The target is a response regulator from Amycolatopsis, or possibly one domain of it. The site is made up mostly of loops, with a little adjoining helix and strand, and the binder is a 93-residue minibinder.

Target sequence: MNVLLFGRNPATVSRVTAALSAAGFAADGVASEEAALSRLGVVDALVLGAGVVGPLRERLTAAAARHGVRWVQGPHILPERDALEYVRTEILPRLKSAQR

Starting binder sequence: MSQKEIEEIFRRFWKLLDREYKEFVEEAKKLETKEEKLALFYRFRGFMFKEFDKAAKNVPKKERKEKFNLLDNFLEDIRYAVKYEPEVFSPPQ

Here is the predicted structure of the unmutated complex.
């Protein structure tokens, strides 16, 4: 499964993207709207960081819908939380639910 | 100060943050307006900044700045969520 992570904080994006890869996904992470939009056509799912809200979220989710890309949003990740544990506990269940 | 002492200071601080953030979320759900939730958030942030200063007062500058940036980035994401999607901090409809 090809997964795109988009979030506002580059360091958090990098940390969570590495965890998605370690959990077995073909993961790429970006911290800009332009980069995320350019990749939606080639991914299976979009994961939004918790800070992606308001008009930004509306634009990203509308673009995902136009490409037939399902999306989920992760909760805020505490600064010292293990990113692989976060992915396994919070992101994987959300992705499974979105699959049906 | 030893690296182990520094690790213990921030381990305790992050536990405090986890506890206080969970309480903030539950209390914010009881408030009706974005403005009330945002006011609650600023009290939570002010408390966490004060507790950080107390906990980190003897930590070397480089590590103190690094840990503060982690705290500040986390709190800034929450501020954005309260400001733009206060419904995230509301009971399900």
């Amino acid at each position: 499964m090809n997964v795109l992570l988009f979030g506002r904080n580059p360091a958090t994006v990098s940390r969570v993207t590495a965890a998605l890869s370690a959990a077995g996904f073909a993961a790429d992470g970006v911290a800009s709207e332009e980069a995320a939009l350019s990749r939606l056509g080639v991914v299976d799912a979009l994961v939004l960081g918790a800070g992606v809200v308001g008009p930004l979220r509306e634009r990203l989710t509308a673009a995902a819908a136009r490409h037939g890309v399902r999306w989920v949003q992760g909760p805020h990740i505490l600064p010292e939380r293990d990113a692989l544990e976060y992915v396994r506990t919070e992101i994987l269940p959300r992705l499974k639910s979105a699959q049906r | 100060m030893s690296q182990k002492e520094i690790e213990e200071i921030f381990r305790r601080f992050w536990k405090l943050l986890d506890r206080e953030y969970k309480e903030f979320v539950e209390e914010a759900k009881k408030l009706e307006t974005k403005e009330e939730k945002l006011a609650l958030f600023y009290r939570f942030r002010g408390f966490m900044f004060k507790e950080f200063d107390k906990a980190a007062k003897n930590v070397p500058k480089k590590e103190r700045k690094e840990k503060f940036n982690l705290l500040d980035n986390f709190l800034e994401d929450i501020r954005y969520a309260v400001k733009y999607e206060p419904e995230v901090f509301s009971p399900p409809q």

On the target, the site takes in R8 and N9, a stretch from A50 to R57, the strand residue Q73 and a loop from H76 to E80. The binder faces it with helix 1, helix 3 and the loop that follows. All structures and effects on binding described here are computed predictions, not measurements. Each trial is compared with the current lead, the best design up to that point, which at first is the starting binder.

## Trial 1: W14F + E85R

What happens when W14F in helix 1 is paired with E85R in the loop after helix 3?

The pair scores below the starting design. Binder W14 originally rests on target P79 and E80 and hydrogen-bonds to the latter, while binder E85 forms a salt bridge with target R57. Phenylalanine cannot donate that hydrogen bond, and arginine could repel R57. Either may matter, but the variant has no reliable modelled placement to check.

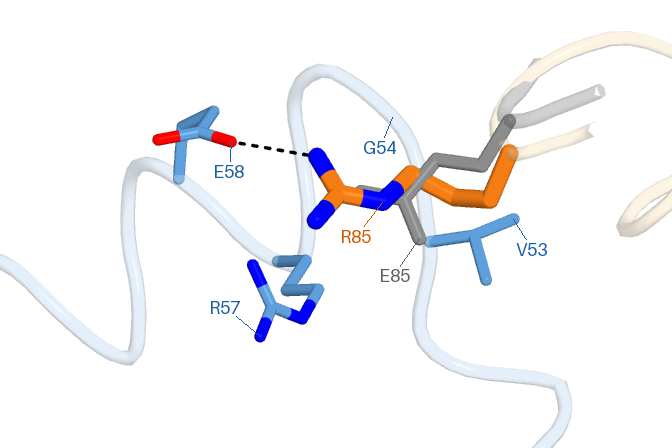
Binder E85R with target V53, G54, R57 and E58, showing the old side chain in gray, the new one in orange and target residues in blue. The close-ups each come from a single predicted structure, whose polar contacts are dashed; only those that persist from model to model count as bonds in the text.

## Trial 2: F74V

How does F74V, in helix 3, affect the design?

Predicted binding is weaker. Binder F74 lies across target I77, L78 and P79, a hydrophobic patch that valine is probably too short to cover. The variant's own contacts are uncertain.

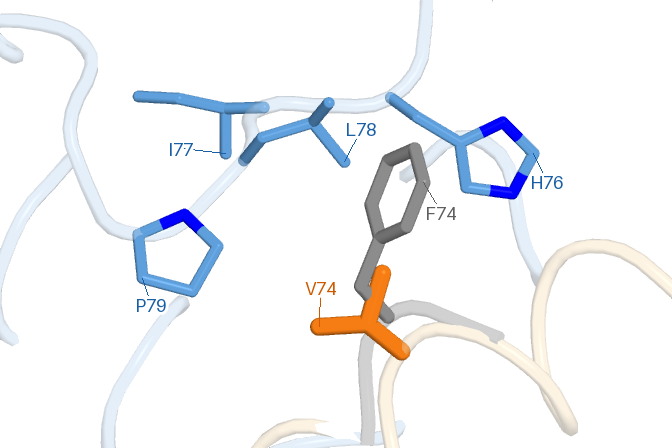
Binder F74V beside target H76, I77, L78 and P79.

## Trial 3: E85Y

Does the loop mutation E85Y help or hurt?

It is expected to hurt. Binder E85 touches target V53 and pairs with the positive charge of R57. The variant cannot be placed with confidence, but a neutral tyrosine would give up that salt bridge, which may explain the result.

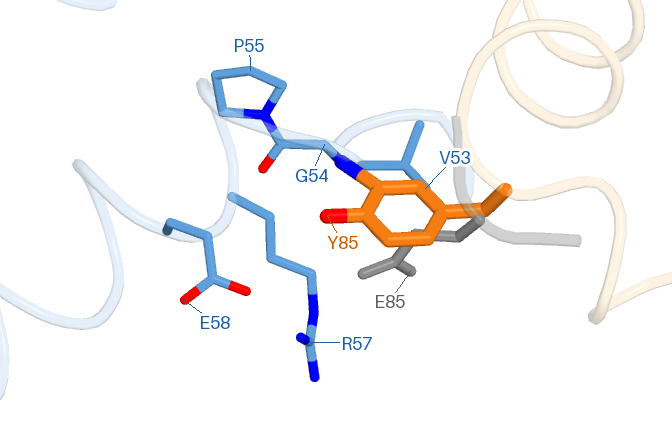
Binder E85Y with target V53, G54, P55, R57 and E58.

## Trial 4: I78T

What does I78T do in helix 3?

It scores about level with the starting design, which stays the current lead. Binder I78 sits against target H76. Threonine has a similar branched shape and might substitute, although the modelled complex is too uncertain to show this.

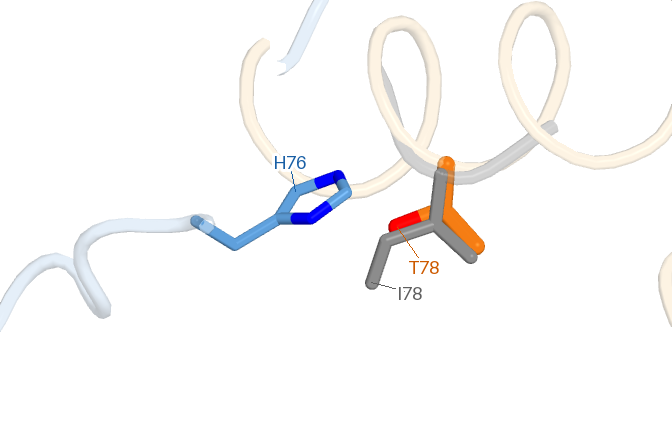
Binder I78T next to target H76.

## Trial 5: W14L

How does the binder fare with W14L in helix 1?

It scores below the current lead, with no dependable position on the target. Leucine lacks both the broad ring that covers target P79 and E80 and the NH group that bonds to E80. Hydrophobic character alone seems insufficient here.

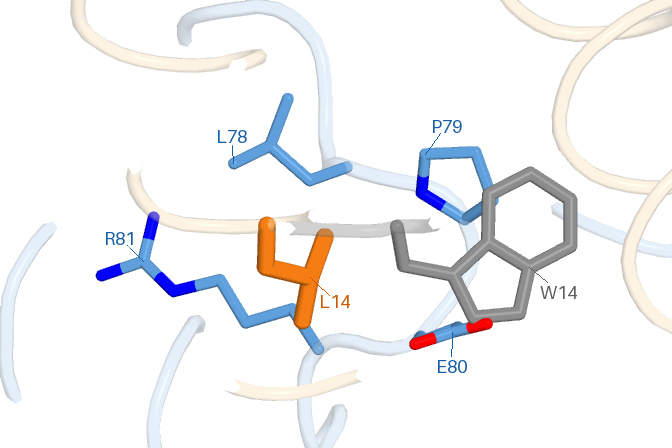
Binder W14L with target L78, P79, E80 and R81.

## Trial 6: A81T

What follows from A81T in helix 3?

Predicted binding is much stronger. Binder A81 only grazes target V53 and H76, whereas threonine packs against H76 and hydrogen-bonds to it. The larger side chain appears to fill spare room while giving the histidine a polar partner. This variant becomes the current lead.

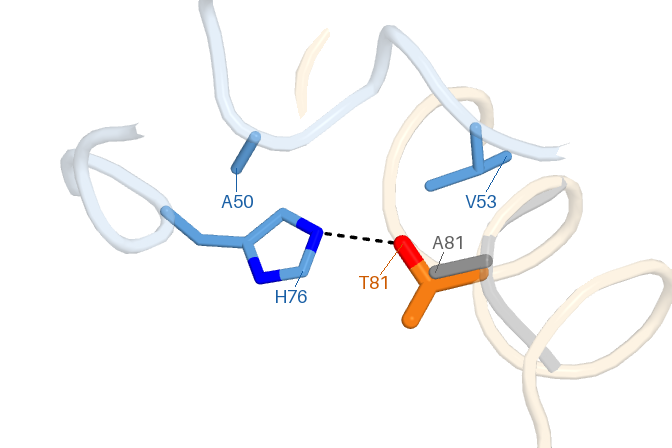
Binder A81T among target A50, V53 and H76.

## Trial 7: Y80L

With A81T in place, what is the effect of Y80L next door?

It scores above the current lead. Both tyrosine and leucine lie against target R8, and the contact changes occur nearby: binder D77 gains a backbone hydrogen bond to target H76, while binder E85 loses its packing on target V53. The smaller leucine may let helix 3 settle better. The current lead now carries Y80L + A81T.

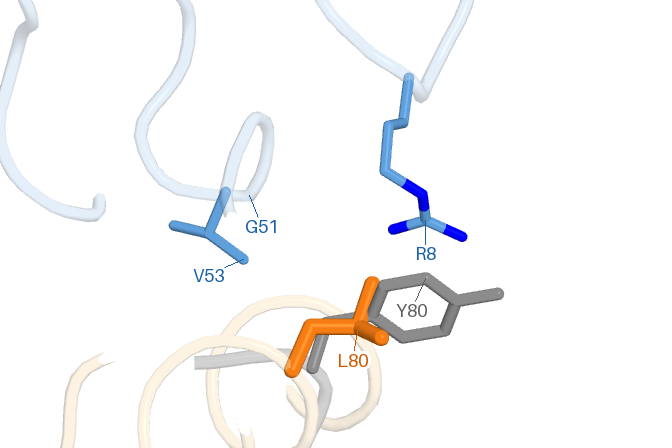
Binder Y80L with target R8, G51 and V53.

## Trial 8: D77Y

Where does D77Y, in helix 3, stand against the current lead?

It scores far below it. Binder D77 forms a salt bridge with target R8, hydrogen-bonds to N9, touches G51 and makes the backbone bond to H76. Tyrosine packs against R8, N9 and G51 and bonds to the backbone of N9, but the salt bridge and the H76 bond are gone. Extra packing apparently cannot make up for them.

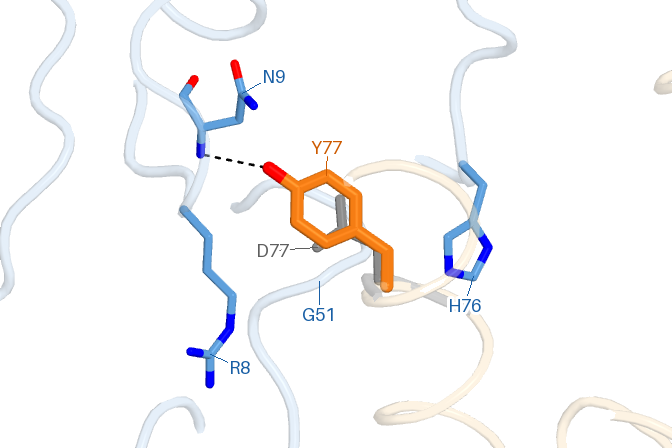
Binder D77Y with target R8, N9, G51 and H76.

## Trial 9: I78V

What comes of shortening a helix 3 side chain through I78V?

Predicted binding is about the same, and the mutation is not kept. Valine still reaches target H76, so the extra carbon of isoleucine seems dispensable. New hydrogen bonds from binder Y21 to target H76 and from binder T81 to the backbone of target A50 bring no clear benefit.

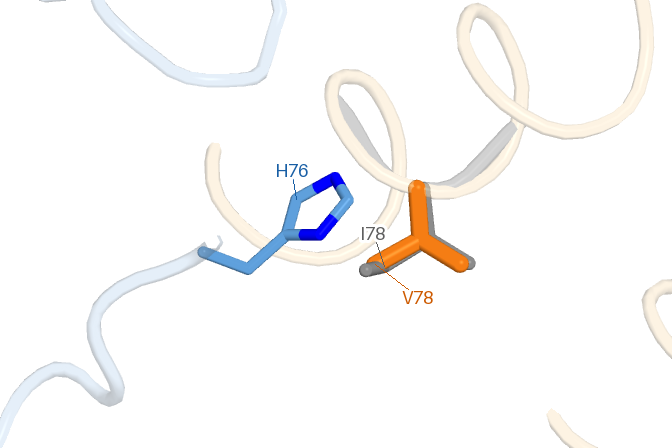
Binder I78V beside target H76.

## Trial 10: L80P

How does the design respond to L80P in helix 3?

Predicted binding is much weaker. Leucine rests on target R8, while proline only brushes R8, G51 and V53. Binder D77 also loses its hold on target N9 and G51, despite contacts gained elsewhere. Proline has no backbone NH and may distort the helix, which would explain why the changes spread.

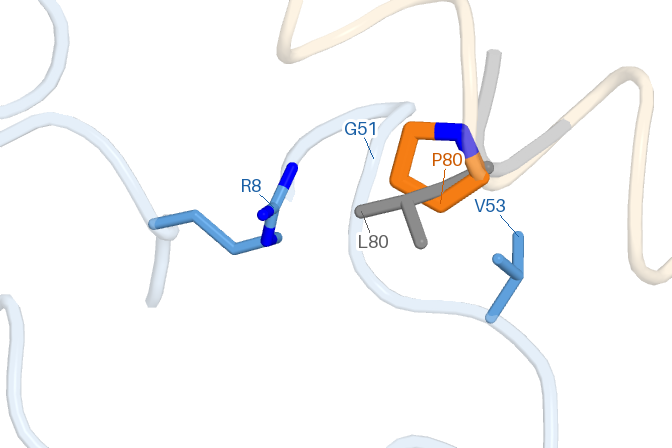
Binder L80P with target R8, G51 and V53.

## Trial 11: L70A + F74M

What is the combined effect of L70A + F74M in helix 3?

The pair is expected to hurt badly. Binder A70 still touches target P79, but methionine keeps only L78 out of the target's I77, L78 and P79 patch. Binder L17 also loses contact with P79. Thinner hydrophobic coverage is a plausible cause, though the share of each mutation is unknown.

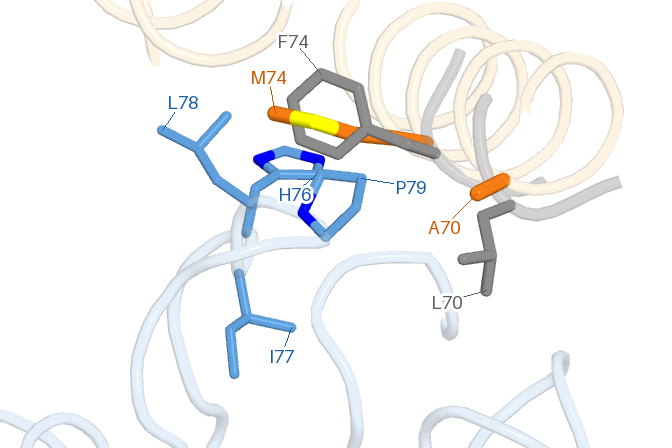
Binder L70A + F74M with target H76, I77, L78 and P79.

## Trial 12: N73D

What does adding a negative charge to helix 3 through N73D do?

The variant roughly ties with the current lead and is not carried forward. Aspartate lies against target N9 just as asparagine does, perhaps because their shapes are so alike. Binder E85 regains contact with target V53, while binder D77 loses its backbone bond to target H76.

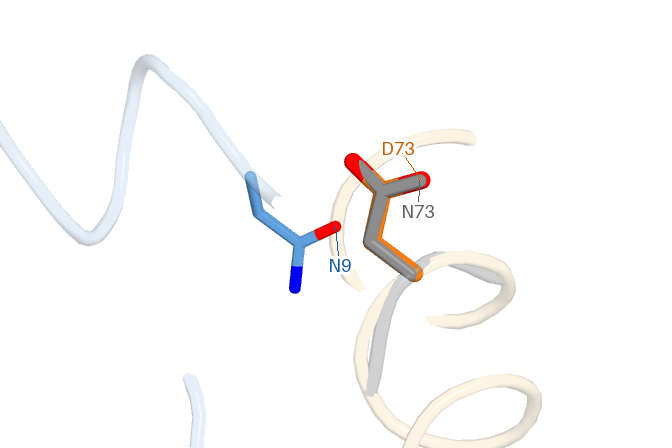
Binder N73D next to target N9.

## Trial 13: N73Y

And what about N73Y at the same position?

Predicted binding again changes little, so the current lead stands. Tyrosine reaches target R8 as well as N9, but binder D77 loses its hydrogen bond to N9. The gain and loss may offset each other, or this position may simply be tolerant.

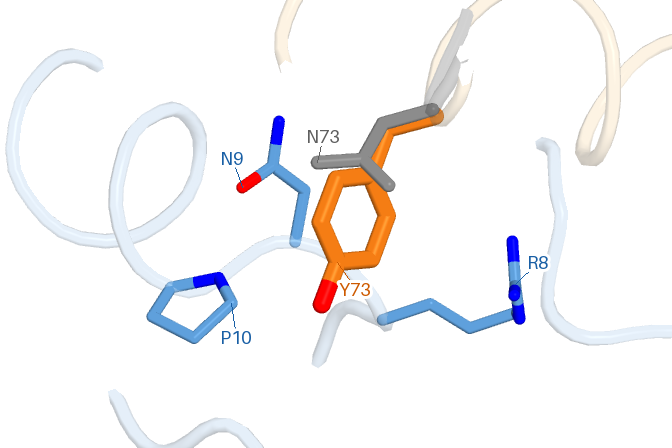
Binder N73Y with target R8, N9 and P10.

## Trial 14: D18I + Y84L

How do D18I in helix 1 and Y84L in helix 3 fare together?

They score below the current lead. Isoleucine removes a negative charge near target E80, yet hardly reaches target L78, which the aspartate packs against. Leucine keeps the tyrosine's contacts with target V53 and G54 but loses P55. Binder E85 gains contacts with target V53 and G54, while binder D77 loses its backbone bond to target H76. The losses may outweigh the gains, but neither mutation can be singled out.

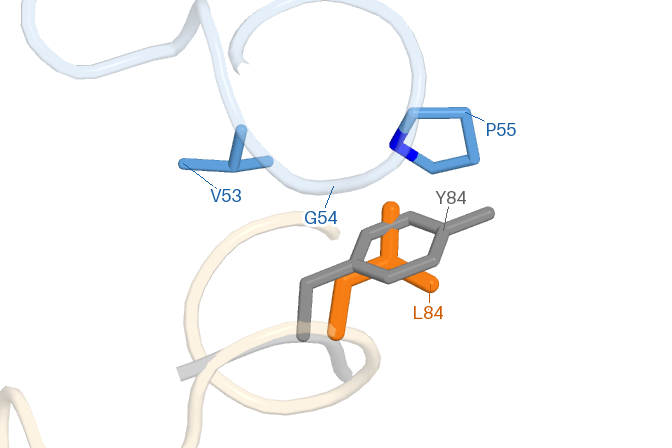
Binder Y84L with target V53, G54 and P55.

## Trial 15: I78S

Does I78S in helix 3 change predicted binding?

Yes, predicted binding is far weaker. Isoleucine packs against target H76, which serine scarcely reaches. Threonine and valine each roughly match isoleucine in their own trials, so the position seems to need the bulk of a branched side chain more than a purely nonpolar one.

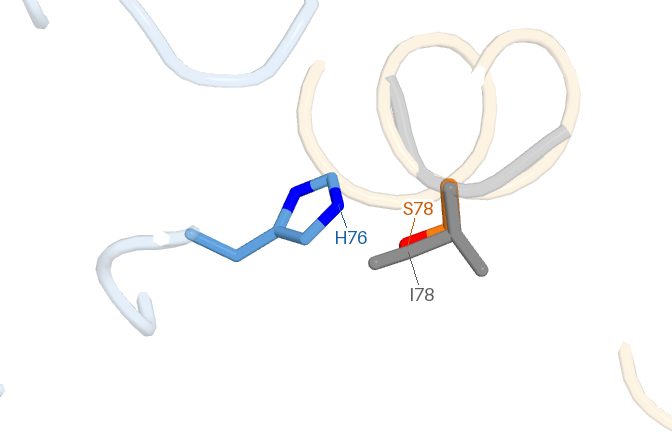
Binder I78S beside target H76.

## Trial 16: D77H

What happens with D77H in helix 3?

It is expected to hurt greatly. Histidine touches target R8 and G51 but makes neither the aspartate's salt bridge to R8 nor its hydrogen bonds to N9 and H76. Together with D77Y, this suggests that a small, negatively charged side chain suits this spot.

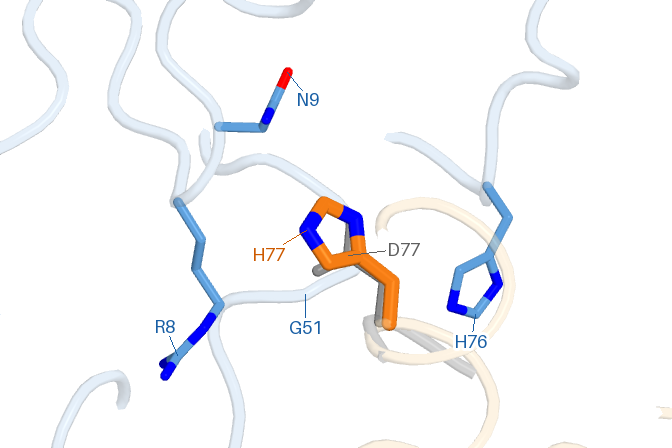
Binder D77H with target R8, N9, G51 and H76.

## Trial 17: L80W

How does L80W in helix 3 compare with the current lead?

It scores far below it. Tryptophan lies against target R8 as leucine does, and binder E85 even regains target V53, so the contacts do not explain the drop. Since tyrosine also trails leucine here, large rings may fit poorly.

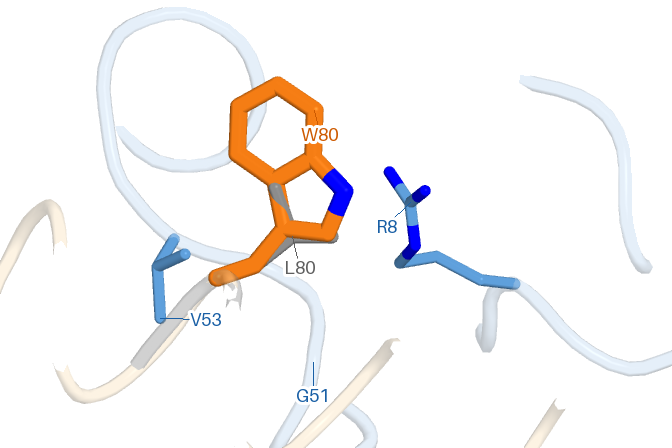
Binder L80W with target R8, G51 and V53.

## Trial 18: F89D

What is the effect of F89D, in the loop near the binder's C-terminus?

Predicted binding is weaker. Binder F89 only skims target H76, and aspartate makes no lasting contact with the target. Binder K67 and L70 gain contacts with target E80, but binder D77 loses its bond to target N9 and binder E85 its salt bridge to target R57. The phenylalanine may therefore act indirectly, by influencing how the binder sits.

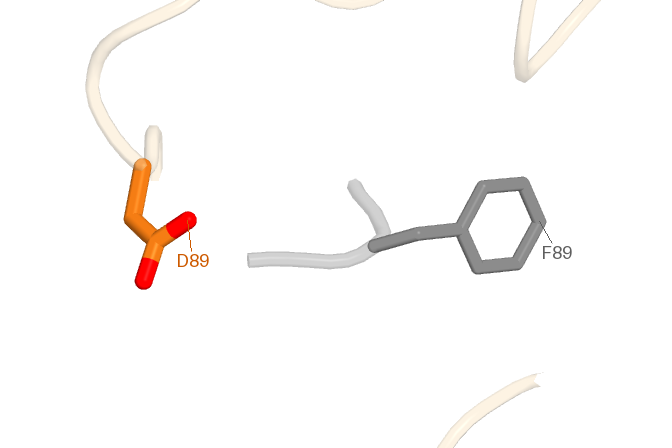
Binder F89D, with the old binder laid onto the new pose and no target residue close enough to draw.

## Trial 19: Y21W + I78V

What results from combining Y21W in helix 1 with I78V in helix 3?

The pair scores above the current lead and is kept. Binder Y21 makes only glancing contact with target H76, whereas tryptophan packs on both H76 and L78 of the target. Binder V78 stays against H76, and binder T81 gains a hydrogen bond to the backbone of target A50. I78V alone also produces that bond and is about neutral, so the larger ring of W21 probably supplies the gain, possibly aided by the valine.

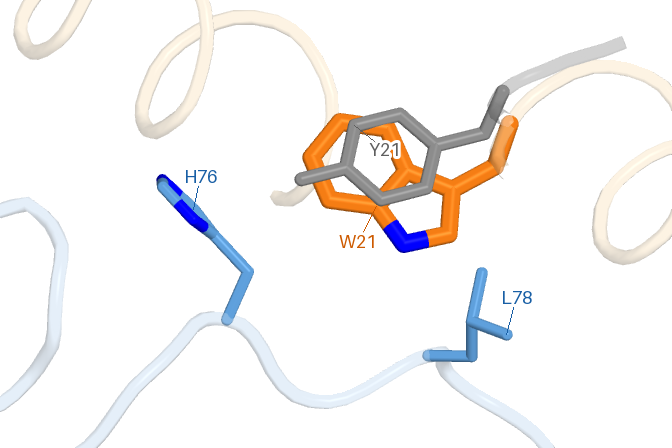
Binder Y21W with target H76 and L78.

## The overall best design

The best design carries Y21W + I78V + Y80L + A81T. It scores far above the starting binder, and its interface is predicted with confidence.

Final binder sequence: MSQKEIEEIFRRFWKLLDREWKEFVEEAKKLETKEEKLALFYRFRGFMFKEFDKAAKNVPKKERKEKFNLLDNFLEDVRLTVKYEPEVFSPPQ

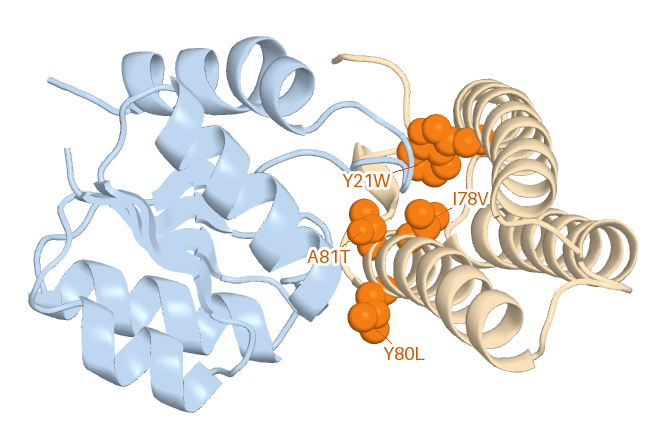
The whole final complex, with the target in pale blue, the binder in pale orange and the side chains that differ from the start as orange spheres.

## What this target wants from a binder

The predictions favor broad hydrophobic coverage of the target loop from H76 to E80. Binder W14, W21 and F74 supply large rings, supported by L17 and L70. Against target H76, they favor a branched side chain such as valine or isoleucine at binder position 78, and a threonine at position 81 that can both pack and hydrogen-bond.

The target's arginines are best met by acidic residues, with binder D77 facing R8 and binder E85 facing R57. Leucine is the best of the residues tried at binder position 80, and binder Y84 covers target V53, G54 and P55. Binder position 73 accepts asparagine, aspartate or tyrosine about equally.

On the binder, the predictions argue against trading the rings at 14 and 74 for smaller aliphatic side chains, shrinking 78 to serine, replacing the acids at 77 and 85, or putting proline or a large ring at 80. They also disfavor aspartate in place of F89, even though that residue hardly meets the target.